# Design review: a minibinder for the Replication initiator A N-terminal domain-containing protein

## The starting design and how it sat

The starting design was a helical minibinder of 91 residues, directed at the Replication initiator A N-terminal domain-containing protein from Bacillota. All structures and binding outcomes here were predicted by computation, and none came from an assay.

Target sequence: MQNNIFIPYKADTAVPPYLPFPRFLIPLALSNDAKVLYTLLFDRAGISKENGFIETDGTVRLYFTVQEAKEKLHRSRQVTTRAFQELERSGLIVRRKQGLGRPAVITLRIPAGKED

Starting binder sequence: MSEVEEALRELRRRTDEYARRLASEKARVAAQDGFIFIEAGARELAGSLEELRRVAREARRELRSGPPYAFNPEVYEEFFRIAEDVLRRYE

Co-folded model of the target and the binder:
């Protein structure tokens, strides 16, 4: 099985798949784990919108567990949990309880066009 | 490890296997969201396999009543059929 062969990036090389990392994250006082986590959530939000997870006011809702985030970040559960907490404290995500036995809903927040 | 935890682990494995066979990312996420509805209910409401089966039925009913169902009805129904199959093994 071929594993992780790397070649030079040339002018005619097809762009590899990538995640939509928002530029506003770069200067924020967040860990790199939190910035990557936000990017994963932002990517998921686009898919959740296509799947009809849209509140009546137009807010996109998504579901993303700590376990899935841990696996995709390739980090410990502790680091991953801390990354979620960073995003909540900074106001970049809201995690809401939807009632007994229902999954928590995540919504994303975006800068209002001014530095936050 | 409890029987509920074992069943959830098996359901997650079967869900991941099913999702890998789906052609689009939106369909794969829909199947995984179905699992999240069951897992969330299980954490709060299921201390037994009987309660977990009830959680699964309630998750199916809730999802079928909301707008997202119409975006992937066949995926959700196959996911819930898989869930029923997994949970039947523990009767």
């Amino acid at each position: 099985m071929q594993n992780n062969i790397f070649i030079p990036y040339k002018a005619d090389t097809a762009v590899p798949p990538y995640l939509p990392f928002p530029r506003f994250l770069i200067p924020l006082a967040l860990s790199n784990d939190a910035k990557v986590l936000y990017t994963l959530l932002f990517d998921r939000a686009g898919i959740s919108k296509e799947n009809g997870f849209i509140e009546t006011d137009g807010t996109v809702r998504l579901y993303f567990t700590v376990q899935e985030a841990k696996e995709k970040l390739h980090r410990s559960r502790q680091v991953t949990t801390r990354a979620f907490q960073e995003l909540e404290r900074s106001g970049l995500i809201v995690r809401r309880k939807q009632g007994l036995g229902r999954p928590a809903v995540i919504t994303l927040r975006i800068p209002a066009g001014k530095e936050d | 490890m409890s029987e509920v935890e074992e069943a959830l682990r098996e359901l997650r494995r079967r869900t991941d296997e099913y999702a890998r066979r789906l052609a689009s990312e939106k369909a794969r996420v829909a199947a995984q969201d179905g699992f999240i509805f069951i897992e969330a209910g299980a954490r709060e409401l299921a201390g037994s396999l009987e309660e977990l089966r009830r959680v699964a039925r309630e998750a199916r009913r809730e999802l079928r009543s909301g707008p997202p169902y119409a975006f992937n009805p066949e995926v959700y129904e196959e996911f819930f059929r898989i869930a029923e199959d997994v949970l039947r093994r523990y009767e």

The binder's second helix supplied most of the interface. Near its start, Glu25, Lys26 and Val29 lay along the target helix bearing Arg44, Ile47, Glu50 and Asn51. In the middle, Ile36 and Phe37 rested on target Tyr63 and Pro103. Further along, Ala40, Gly41, Glu44 and Leu45 met the target loop from Lys97 to Pro103.

Around this helix, binder Arg12 and Glu62 formed salt bridges with target Glu71 and Arg102, respectively, while binder Pro68, Phe71 and Asn72 covered target Asn51 to Phe53. Each mutant was made from the best design so far, called the reference, and compared with it.

## The first helix and the ends of the second

The swap Arg12→Asn, in the binder's first helix, left predicted affinity about the same. The salt bridge to target Glu71 disappeared, and the shorter asparagine found no lasting partner. The bridge therefore seemed to contribute little, as is common for charge pairs exposed to water. The starting design remained the reference.

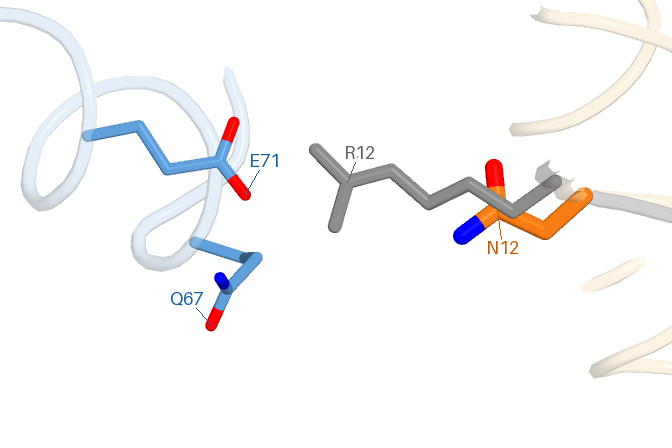
Binder Arg12→Asn near target Gln67 and Glu71, with the old side chain in gray, the new one in orange and target residues in blue. The close-ups each come from a single predicted structure, whose polar contacts are dashed; some don't hold up in repeat predictions, and the text doesn't count them.

With Glu44→Ile, late in the second helix, predicted affinity fell sharply. The glutamate had paired with target Lys97, hydrogen-bonded to the backbone of Gly101 and lain against Leu100 and Gly101. Isoleucine kept only the Leu100 contact, and added packing between binder Lys26 and target Asn51 did not compensate. This loop apparently needed polar bonds that a hydrocarbon side chain cannot make.

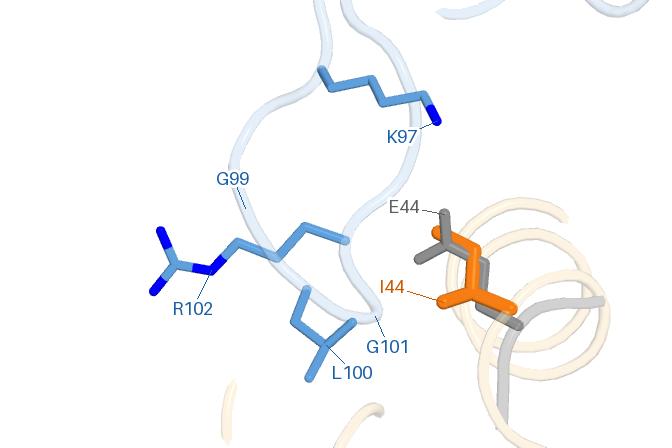
Binder Glu44→Ile beside target Lys97 and Gly99 to Arg102.

The Glu25→Trp mutant, altered at the other end of that helix, underperformed badly in silico. Glutamate had rested against target Ile47, whereas the mutant could not be placed reliably on the target. The bulky indole may have lacked room, though there were no dependable contacts to confirm this.

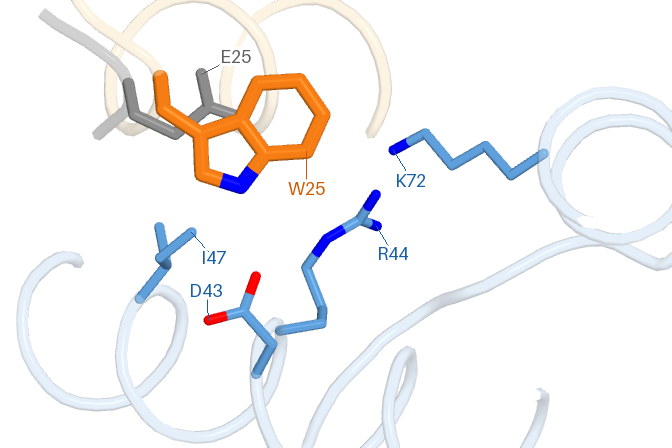
Binder Glu25→Trp with target Asp43, Arg44, Ile47 and Lys72.

## The face of the second helix and its flanks

Combining Arg12→Phe with Phe37→Tyr, midway along the second helix, caused a large fall in predicted affinity. Binder Phe12 only grazed target Glu71, where arginine had made a salt bridge. Binder Tyr37 still lay on target Tyr63 and Pro103 and added a hydrogen bond to Tyr63, while binder Lys26 gained packing against target Asn51. These contacts did not explain so large a loss, and neither swap could be blamed alone.

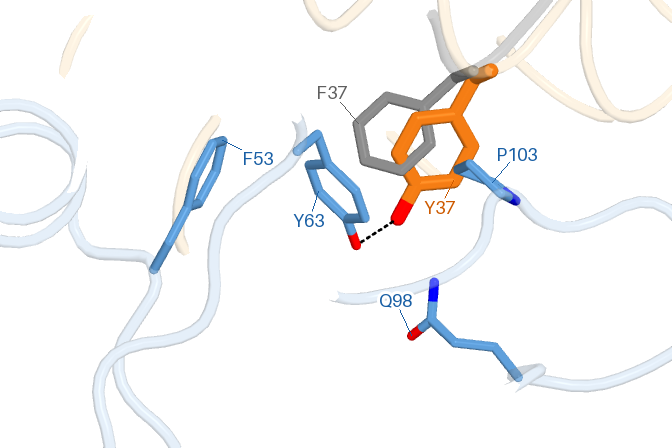
Binder Phe37→Tyr among target Phe53, Tyr63, Gln98 and Pro103.

Ala30→Tyr, also in the second helix, underperformed the reference by a wide margin in silico. Alanine had only brushed target Asn51, and with tyrosine the binder had no trustworthy placement. A position with little contact may still need to stay small, perhaps so that the neighboring surfaces can close together.

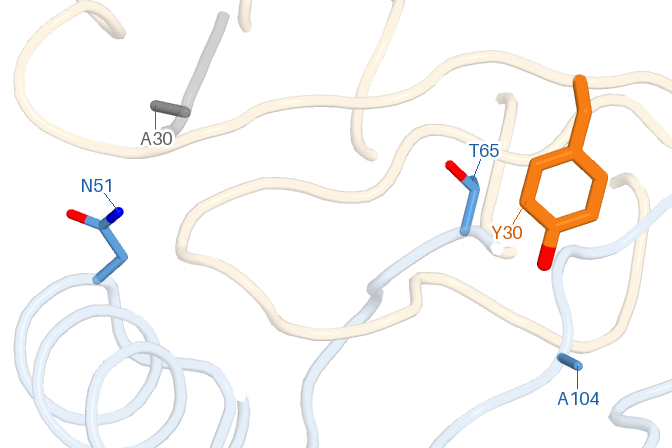
Binder Ala30→Tyr, laid onto the earlier design's pose, with target Asn51, Thr65 and Ala104.

When Ala40→Gln was tried opposite the target loop, predicted affinity fell. Alanine had sat against target Arg102 and Pro103, and glutamine kept both while also reaching Gly101. The contacts alone did not account for the decline. Possibly it was costly to confine a flexible amide there without giving it a hydrogen bond.

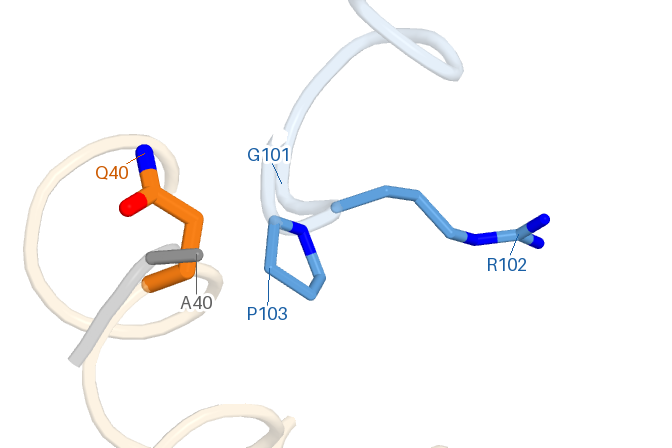
Binder Ala40→Gln against target Gly101, Arg102 and Pro103.

A mutant carrying Lys26→Asp in the second helix and Phe71→Glu in the fourth underperformed severely in silico. Binder Lys26 had touched target Glu50 and hydrogen-bonded to Asn51, and binder Phe71 had covered target Asn51 and Gly52. The mutant's position on the target was uncertain. New negative charge near target Glu50 may have been repelled, but this mutant could not separate the two swaps.

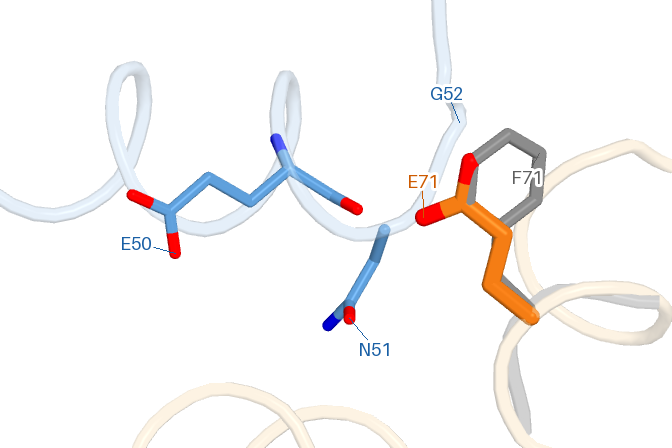
Binder Phe71→Glu, laid onto the earlier design's pose, with target Glu50, Asn51 and Gly52.

Gly41→Ala added a methyl group to the second helix, and predicted affinity fell. The glycine's backbone had hydrogen-bonded to the backbone of target Gly101, whereas alanine merely leaned on that residue. The methyl probably held the chains too far apart for the bond to form.

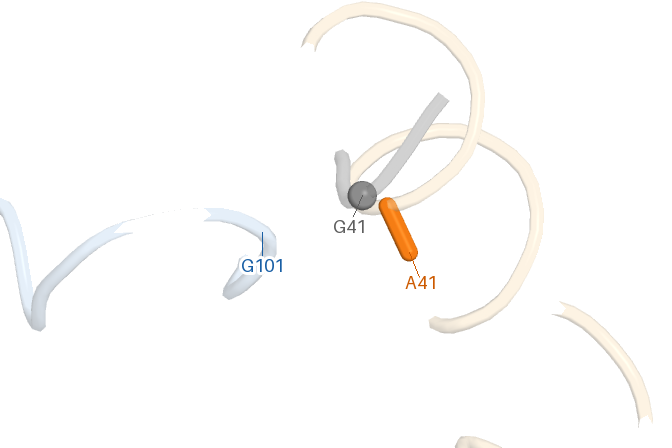
Binder Gly41→Ala facing target Gly101.

The mutant with Glu25→Asp and Gly34→Ala, both in the second helix, outperformed the reference in silico. Binder Asp25 lay on target Ile47 as glutamate had, and position 34 made no persistent target contact before or after. Elsewhere, binder Phe37 gained a contact with target Phe53. Alanine favors helices more than glycine does and may have steadied this stretch, although neither swap was tested alone. Both were carried forward in the new reference.

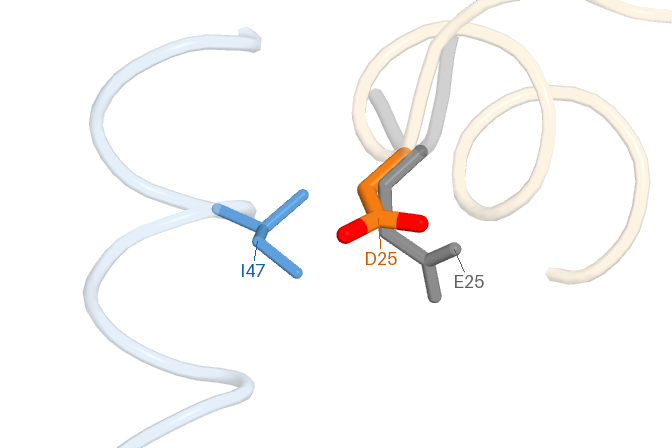
Binder Glu25→Asp next to target Ile47.

## The patch around target Phe53 and Tyr63, and its rim

With Asp33→Tyr, in the middle of the second helix, predicted affinity rose. Aspartate had scarcely reached target Phe53 and Tyr63. The tyrosine nestled against target Arg44, Phe53, Leu62 and Tyr63, and formed hydrogen bonds to Ser48 and the backbone of Tyr63. A ring tipped with a hydroxyl seemed well suited to this largely nonpolar pocket with polar partners inside it. This mutant became the reference, retaining Asp25 and Ala34.

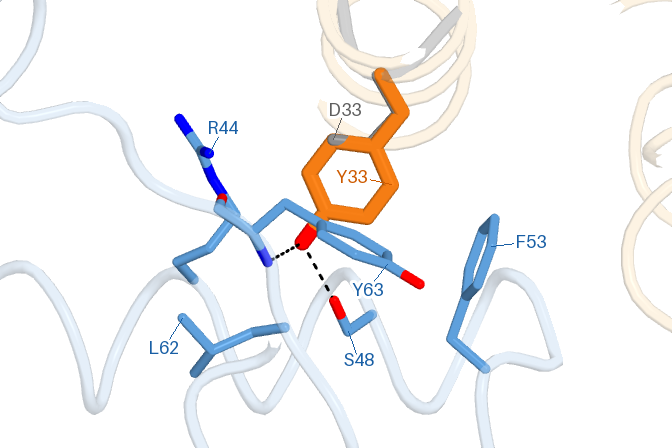
Binder Asp33→Tyr among target Arg44, Ser48, Phe53, Leu62 and Tyr63.

Arg12→Ser together with Tyr33→Thr underperformed the new reference in silico. Serine gave up the salt bridge to target Glu71. Threonine still touched target Phe53 and Tyr63 but lost Arg44, Leu62 and the hydrogen bonds, and binder Phe37 parted from target Phe53. Since the bridge had seemed dispensable earlier, position 33 was the likelier cause, though the paired swaps left that unproven.

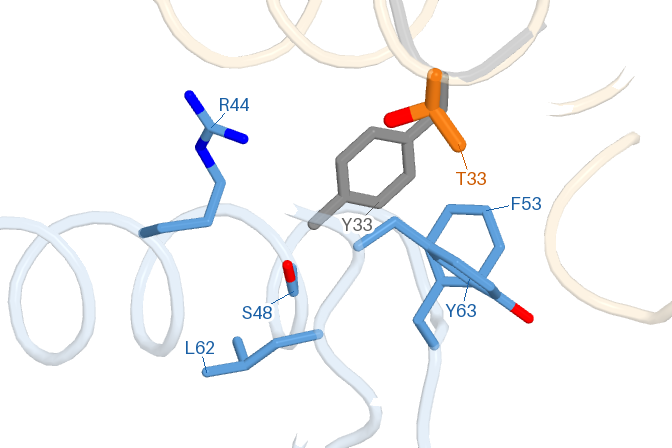
Binder Tyr33→Thr with target Arg44, Ser48, Phe53, Leu62 and Tyr63.

Phe71→Glu on its own made little difference to predicted affinity and was not kept. In the reference, this fourth-helix ring had lain across target Glu50, Asn51 and Gly52. Glutamate touched only Asn51, and binder Phe37 again lost target Phe53, so neither loss seemed important. The result pointed to Lys26→Asp, or the two acids together, as the trouble in the earlier double mutant, although the reference had changed since then.

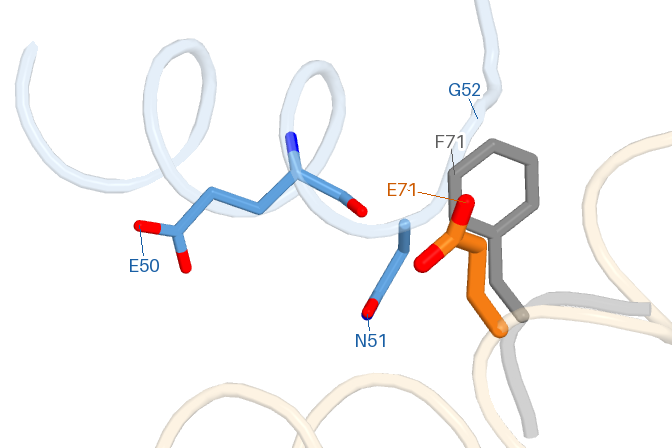
Binder Phe71→Glu beside target Glu50, Asn51 and Gly52.

When Tyr33→Asp was combined with Pro68→Phe in the fourth helix, predicted affinity fell steeply. Aspartate kept only target Phe53 from the pocket and made none of the tyrosine's hydrogen bonds. Binder Phe68 touched target Gly52 as well as the proline's partner Phe53, while binder Phe37 lost its contact with Phe53. Emptying the pocket probably did harm, but replacing the rigid proline may also have contributed.

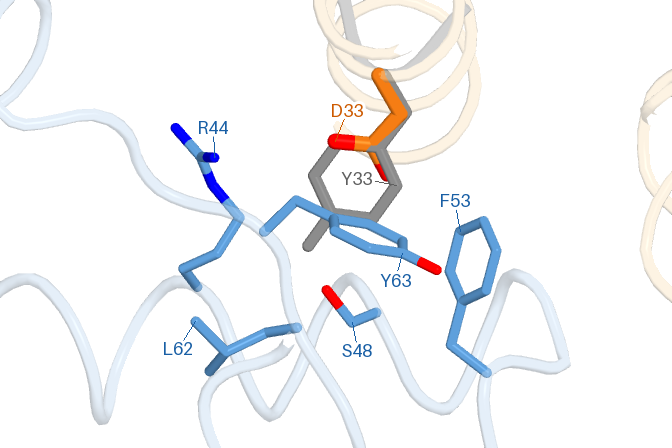
Binder Tyr33→Asp with target Arg44, Ser48, Phe53, Leu62 and Tyr63.

The single swap Tyr33→Ile underperformed in silico. Isoleucine reached target Phe53 and Tyr63, but missed Arg44 and Leu62 and could not replace the hydrogen bonds. Binder Phe37 and Ala40 lost contact with target Phe53 and Arg102, respectively, and binder Arg43 came near the similarly charged target Arg77. Hydrophobic character alone appeared insufficient without the tyrosine's reach and hydroxyl.

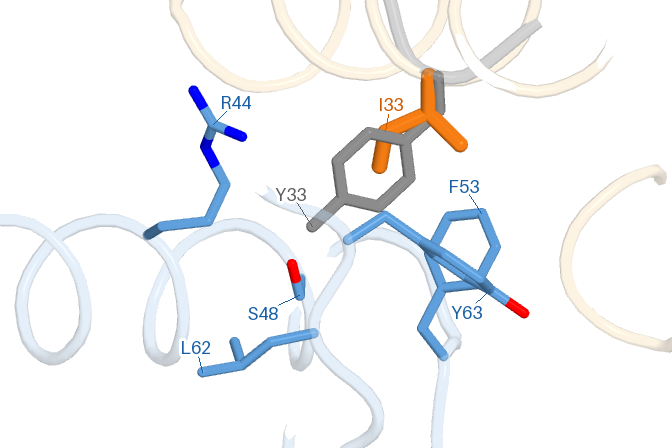
Binder Tyr33→Ile among target Arg44, Ser48, Phe53, Leu62 and Tyr63.

One helical turn further on, Phe37→Lys made predicted affinity fall. The ring had lain against target Phe53, Tyr63 and Pro103. Lysine retained the Pro103 contact and hydrogen-bonded to Tyr63, but no longer packed against either aromatic residue. This surface seemed to prefer a nonpolar ring, which was also consistent with the earlier double mutant containing Tyr37.

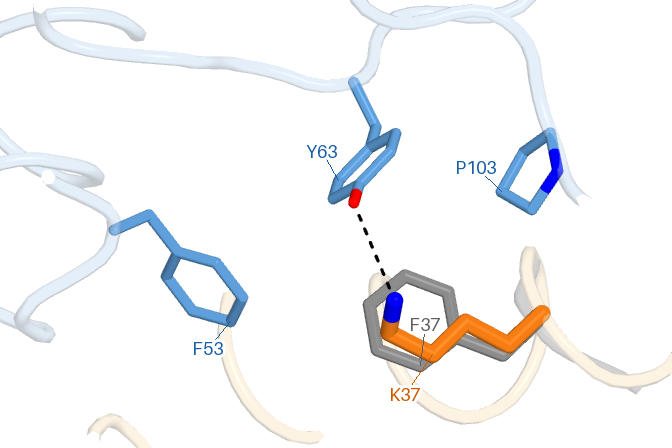
Binder Phe37→Lys near target Phe53, Tyr63 and Pro103.

## The edge at target Glu50 and Asn51

The Lys26→Gln mutant, altered early in the second helix, roughly matched the reference in silico and was not adopted. In the reference, lysine had made only a backbone hydrogen bond to target Asn51. Glutamine preserved it, lay against target Glu50 and Asn51, and hydrogen-bonded to Glu50. The added contacts may have done little more than replace interactions with water.

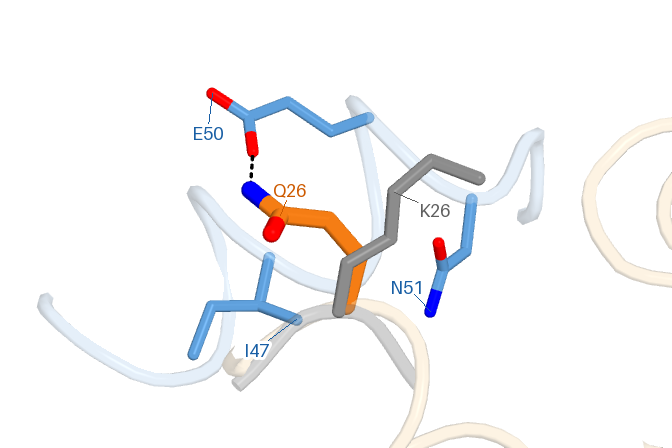
Binder Lys26→Gln with target Ile47, Glu50 and Asn51.

After Phe71→Tyr in the fourth helix, predicted affinity was essentially unchanged, and the reference stood. Both rings covered target Glu50, Asn51 and Gly52, and the hydroxyl gained no bond to the target. Together with the lone glutamate swap, this suggested a tolerant position.

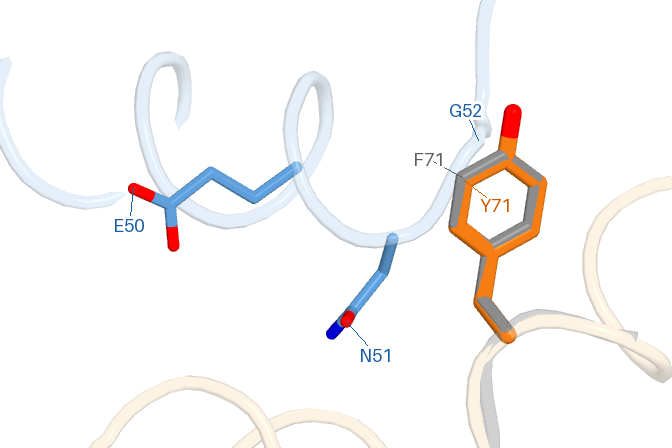
Binder Phe71→Tyr over target Glu50, Asn51 and Gly52.

## The whole interface

The best design overall carried Glu25→Asp, Asp33→Tyr and Gly34→Ala. It far outperformed the starting design in silico, and its interface was predicted with confidence.

Final binder sequence: MSEVEEALRELRRRTDEYARRLASDKARVAAQYAFIFIEAGARELAGSLEELRRVAREARRELRSGPPYAFNPEVYEEFFRIAEDVLRRYE

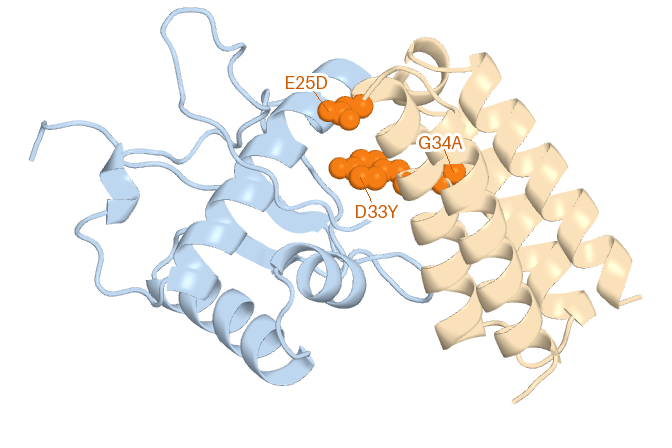
The final complex, with the target in pale blue, the binder in pale orange and the side chains that differ from the start as orange spheres.

The predictions favored an interface carried by the binder's second helix. At its center they favored tyrosine at 33, filling the pocket by target Phe53 and Tyr63 while bonding to Ser48 and the Tyr63 backbone, with phenylalanine alongside at 37. Against the target loop, they favored a small alanine at 40, glycine at 41 for close backbone approach, and glutamate at 44 to engage target Lys97 and Gly101. Binder Asp25 and Ala34 were favored as a pair. Binder Val29, Ile36, Leu45, Glu62 and Asn72 also contacted the target but were never varied.

Asparagine at binder position 12, glutamine at 26, and glutamate or tyrosine at 71 were each tolerated without gain. The predictions argued against large aromatics at 25 or 30, added bulk at 40 or 41, shorter side chains at 33, lysine at 37 and a nonpolar residue at 44. Less certainly, they also disfavored an acid at 26, near target Glu50.